# Tuning a minibinder against a HicB family protein

The target, a HicB family toxin-antitoxin protein from an Actinomycetes bacterium: MAKFIVEVYRDGKWWMADIAKLDLLTQARRLADIEHAAREAIAVTLDVDSRDCEIEIRMRPISEIDVDTMRAEIRRVHEAASVLEREATVKSKELTQRLAQAGVPLRDIGTIIGFSHQRAHQLLER

The starting 63-residue minibinder: MSERDRDPEIDPEMRADLIRMLDDLIRRGGDEGLIEQAEHALETGNIRIYRVVKRLYERWRRQ

A model of the two together, with the target as the first chain:
Amino acid sequence: MAKFIVEVYRDGKWWMADIAKLDLLTQARRLADIEHAAREAIAVTLDVDSRDCEIEIRMRPISEIDVDTMRAEIRRVHEAASVLEREATVKSKELTQRLAQAGVPLRDIGTIIGFSHQRAHQLLER
Amino acid sequence: MSERDRDPEIDPEMRADLIRMLDDLIRRGGDEGLIEQAEHALETGNIRIYRVVKRLYERWRRQ
């Protein structure tokens, strides 16, 4: 299945999609519509169903802002934060379970970990 | 300078063709998105945009 690079850029009030491999240039008023517009342009040119078109959107810098690179960094940082949050939950659950086995009341477990006793109770039920 | 300013411009026949397509779309109640694209093609005079609009129009006419 052929994959097409669609280079997206802003021009005035329009979003433009340049598909250099096919020498196509198309357009949409809203960014949300540019992927559909690009698929339709490819589909009508190659006489195929637009749903069979595989594309990769790449954004040109907007006023020298490298949106794609900055979005990738935000995504990477967000994913790392999610991993750490899951690790903290696992460690909190383990400590909660061991303290509960040692007879520590849930209220005091919550104080130790920094969670409410309701939160500590949730961790034990899991 | 925008990338579209570097493309060849449509000639008078292509411009007339856009006007005919736009009139046909409006008269027959065609897709609003295609009407908007045809209007922009006419405004910019960009041949690559014109070619895509022409193909979309021809597909629309066949339906």

The site combined a sheet face (Tyr9, Asp11, Trp14, Met16, Asp18 and Asp23 through Gln27), a helix (Ala37, Glu40, Ala41, Val44, Thr45) and two loop arginines, Arg29 and Arg60. The binder met it with its N-terminal loop and its second and third helices. Every structure and outcome here was computed, not measured.

## The third helix and the N-terminal loop

Round 1 tried V52L, replacing a binder valine that packed against the target's Leu24 and Ala41. It was predicted to weaken binding. Leucine kept Ala41 but traded Leu24 for Thr26, while the binder's His40, Arg48 and Ile49 each lost a contact. The longer side chain probably nudged the helices out of place.

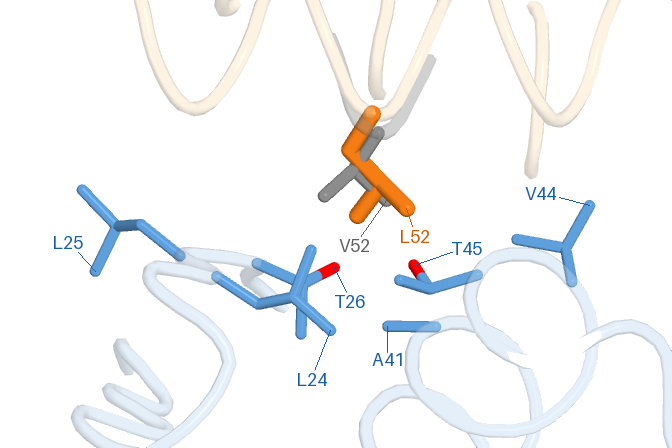
V52L near target Leu24, Thr26 and Ala41, with the old side chain gray, the new one orange and target residues blue. Only one of the repeated predictions is pictured each time, with dashes for its possible hydrogen bonds; the description keeps to bonds found in a majority of the models.

Round 2 made E3Q. The binder's Glu3 formed a salt bridge with the target's Arg60 but also lay near its like-charged Asp18. Predicted binding stayed about the same. Glutamine only grazed the target, so losing an attraction and a repulsion together may have evened out.

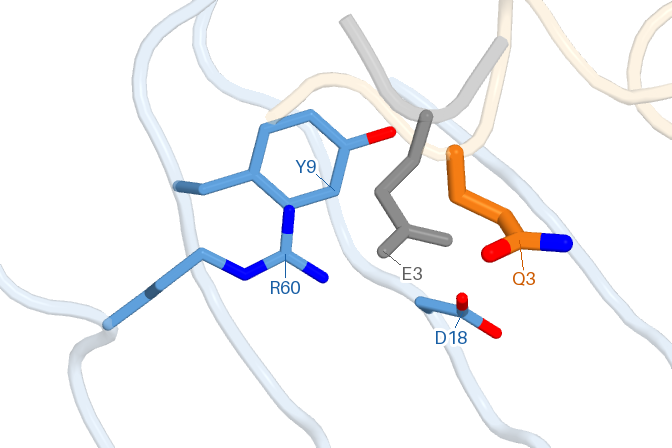
E3Q beside target Tyr9, Asp18 and Arg60.

In round 3, E3D shortened the same Arg60 partner while keeping its charge. Again the prediction hardly moved. Aspartate made no lasting contact, suggesting that the bridge contributed little overall.

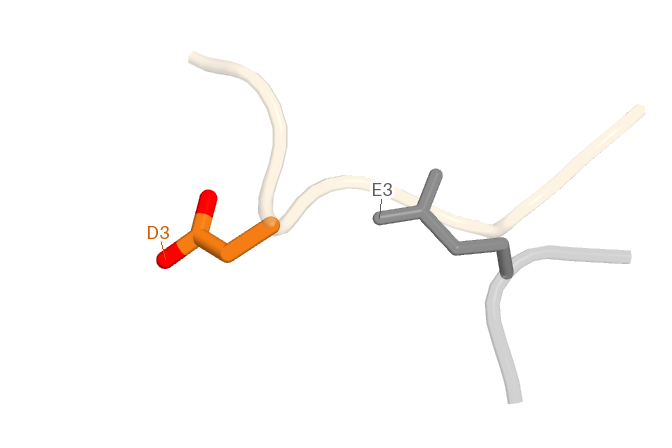
E3D, with the old binder laid onto the new pose and no target residue near enough to draw.

Round 4 combined I49R/R55W. The binder's Ile49 rested on the target's Met16 and Leu25, while Arg55 lay against Val44 and Thr45 and hydrogen-bonded to the latter. The pair was predicted to weaken binding sharply, leaving no reliable docked arrangement. A charge on a greasy patch and a bulky ring against the helix were both plausible culprits.

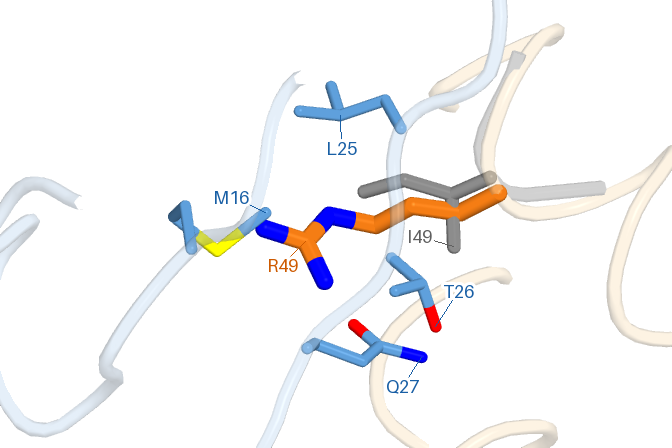
I49R near target Met16 and Leu25, with the variant laid onto the earlier design's pose.

Round 5 tested R55W alone, replacing the arginine over the target's Val44 and Thr45. Predicted binding fell steeply, and the binder could not be placed with confidence. Tryptophan was therefore damaging by itself, perhaps because a rigid ring cannot mimic arginine's flexible stem and polar tip.

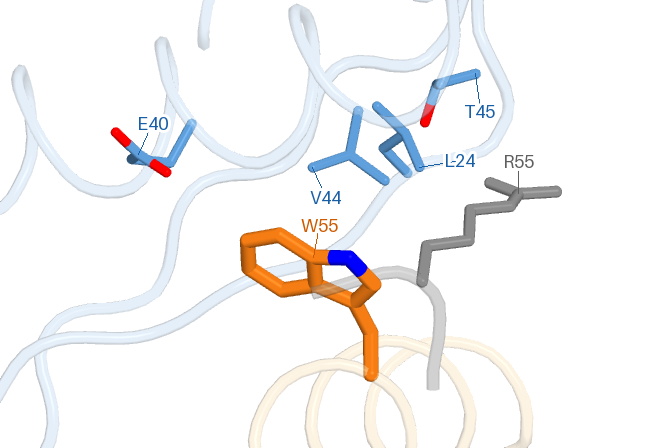
R55W beside target Val44 and Thr45.

R55F/L56I, in round 6, changed that arginine and the neighboring leucine, which packed against the target's Glu40 and Val44. A large predicted loss of binding followed, with no trustworthy pose. Phenylalanine cannot donate a hydrogen bond to Thr45, and isoleucine suits helices less well than leucine, so either could have contributed.

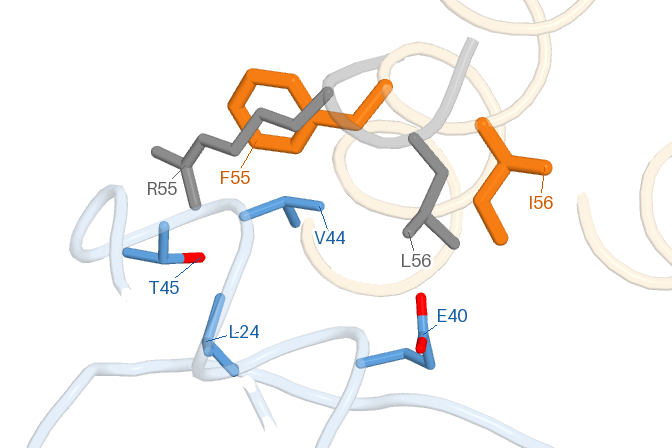
R55F/L56I facing target Glu40, Val44 and Thr45.

## Around the target's Asp23 to Leu25 strand

Round 7 introduced N46Q in the binder loop before the third helix, where asparagine just brushed the target's Leu25. The mutation was predicted to weaken binding. Glutamine grazed the target's Asp11 and Leu25, while the binder's Arg48 and Val52 lost contacts with Leu24. The longer side chain may have shifted the start of the helix.

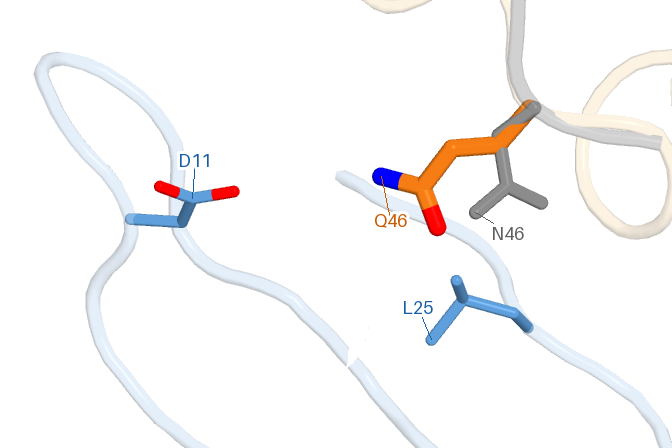
N46Q near target Asp11 and Leu25.

Round 8 paired D7M/V52I. The binder's Asp7 only skimmed the target's Leu25, and Val52 sat on Leu24 and Ala41. Modelled binding weakened. Methionine found no stable partner and isoleucine kept both of valine's, so the contacts did not explain the loss.

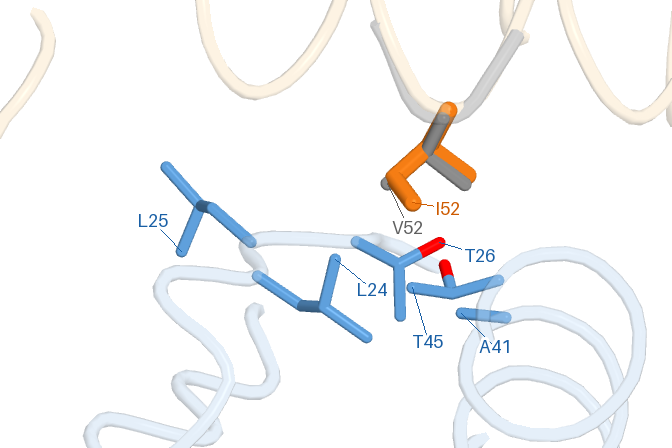
V52I near target Leu24 and Ala41.

Round 9 tried D7Y/R55T, again replacing the aspartate near the target's Leu25 and the arginine on Val44 and Thr45. Binding was predicted to weaken. Tyrosine packed against and hydrogen-bonded to the target's Asp23, and the binder's Ile49 reached Gln27. However, threonine touched only Val44, while the binder's Arg48 and Val52 lost packing on Asp23 and Leu24, respectively. Those losses apparently outweighed the gains, though neither mutation was tested alone.

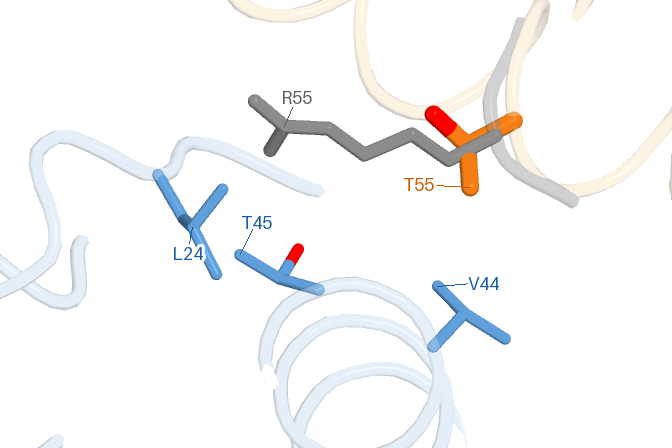
R55T beside target Val44 and Thr45.

In round 10, N46V replaced the asparagine at the edge of the target's Leu25. This was predicted to strengthen binding, and the variant became the running best. Valine still made only glancing contact with Leu25, leaving the gain unexplained by contacts. A compact, nonpolar side chain may suit this loop better than either amide.

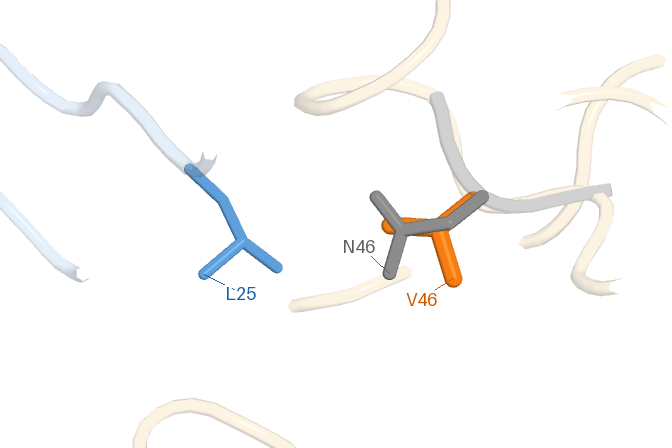
N46V next to target Leu25.

## The second and third helices across the sheet

Round 11 made Q37R/R51V. In the running best, the binder's Gln37 packed against the target's Gln27 and shared a backbone hydrogen bond with it, while Arg51 barely reached Asp23. Predicted binding strengthened, and both mutations were carried forward.

Arginine kept the Gln27 contacts and added packing on the target's Trp14, hydrogen bonds to Thr26 and the Gln27 backbone, and a salt bridge to Glu40. Valine had no regular partner. The binder's Glu36 gained a salt bridge to the target's Arg29, although Arg48 lost its hydrogen bond to the Leu24 backbone. Arginine's reach and charge offered the likelier explanation, but the two mutations were never separated.

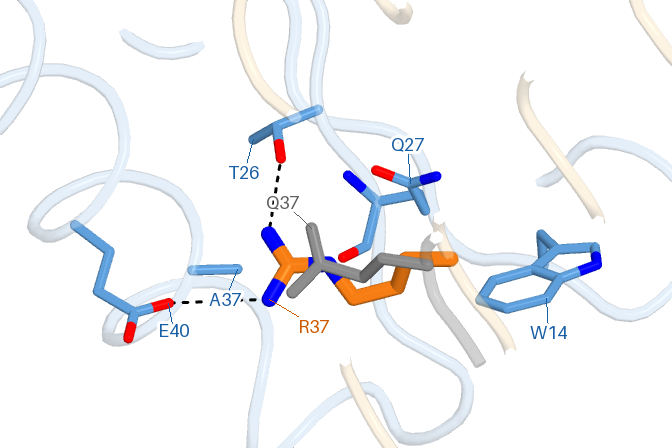
Q37R among target Trp14, Thr26, Gln27 and Glu40.

Round 12 tested R48M. The binder's Arg48 formed salt bridges with the target's Asp18 and Asp23 and packed against Asp23 and Leu25. The swap was predicted to weaken binding greatly. Methionine retained only the Asp23 packing, probably leaving the two acids without the positive charge they favored.

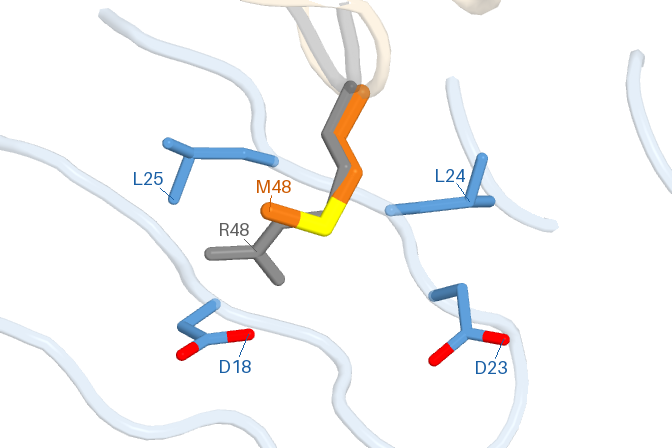
R48M near target Asp18, Asp23 and Leu25.

E36A/R55H came in round 13. The binder's Glu36 lay against the target's Trp14 and Arg29, forming a salt bridge with the latter, and Arg55 still covered Val44 and Thr45. Predicted binding was far weaker, and no dependable pose emerged. Alanine removed a charge pair and histidine lacked arginine's reach, so either might have been responsible.

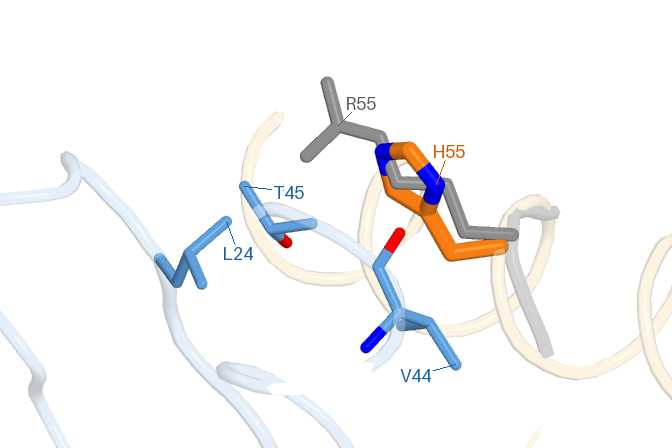
R55H near target Val44 and Thr45, with the variant laid onto the earlier design's pose.

Round 14 made only E36Y, replacing the glutamate beside the target's Trp14 and Arg29. This too was predicted to weaken binding severely, with the docking left uncertain. A ring evidently could not stand in for the acid, perhaps because of its bulk or the missing charge.

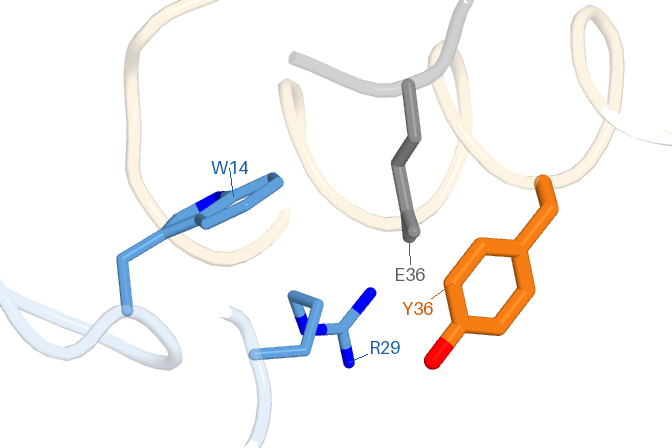
E36Y near target Trp14 and Arg29, with the variant laid onto the earlier design's pose.

## The N-terminal loop and first helix

Round 15 tried R4L. The binder's Arg4 had originally formed a salt bridge with the target's Asp11, but had no persistent contact in the running best. The mutation was predicted to strengthen binding and was kept. Leucine packed against Asp11, and the binder's Ser2 regained a hydrogen bond to that residue, suggesting that the loop settled more closely onto the sheet.

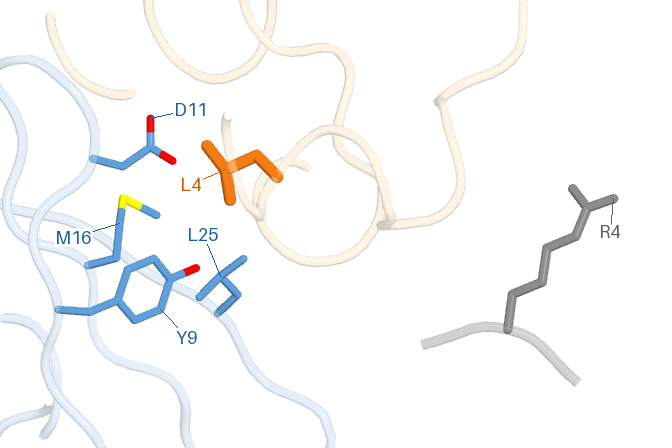
R4L near target Tyr9 and Asp11, with the old binder laid onto the new pose.

Round 16 made M14Q in the binder's first helix, where methionine had no consistent target contact. Predicted binding was essentially unchanged, and the mutation was not kept. Glutamine also stayed clear of the target, which probably explained the tolerance.

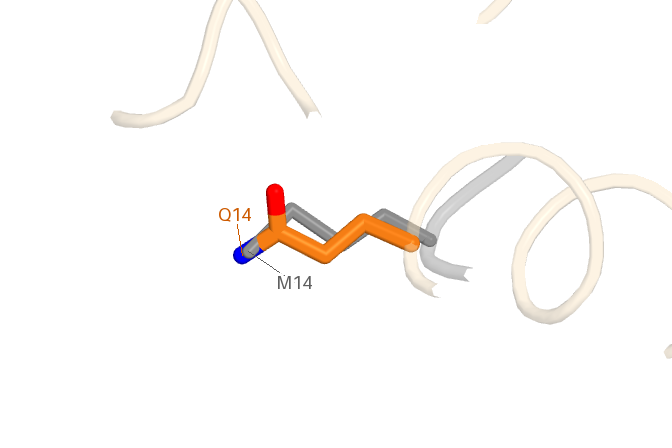
M14Q, with no target residue near enough to draw.

## The whole interface

The best design carried R4L/Q37R/N46V/R51V and was predicted, with a confidently modelled interface, to bind far more strongly than the start.

Its sequence: MSELDRDPEIDPEMRADLIRMLDDLIRRGGDEGLIERAEHALETGVIRIYVVVKRLYERWRRQ

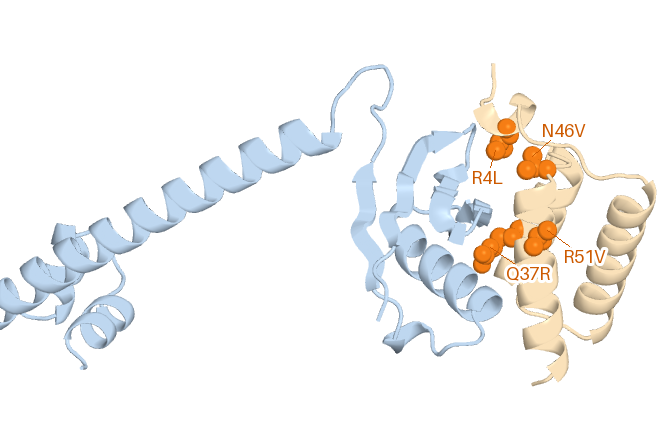
The final complex, with the target pale blue, the binder pale orange and the changed side chains as orange spheres.

The predictions favored a nonpolar center ringed by matched charges. In the center, the binder's Ile49 covered the target's Met16 and Leu25, Val52 fitted Leu24 and Ala41, Leu56 met Val44, and His40 lay over Trp14, Met16 and Gln27. Around it, the binder's Arg48 paired with the target's Asp18 and Asp23, Arg37 and Arg59 with Glu40, and Glu36 with Arg29. Binder Arg55 supplied both packing and a hydrogen bond at Thr45, and every variant replacing it fared worse.

At the binder's edges, the predictions preferred valine at 46 and leucine at 4, and tolerated the swaps at 3 and 14. They argued against enlarging its Val52, lengthening Asn46 to glutamine, neutralizing Arg48, or putting aromatic rings at 36 or 55.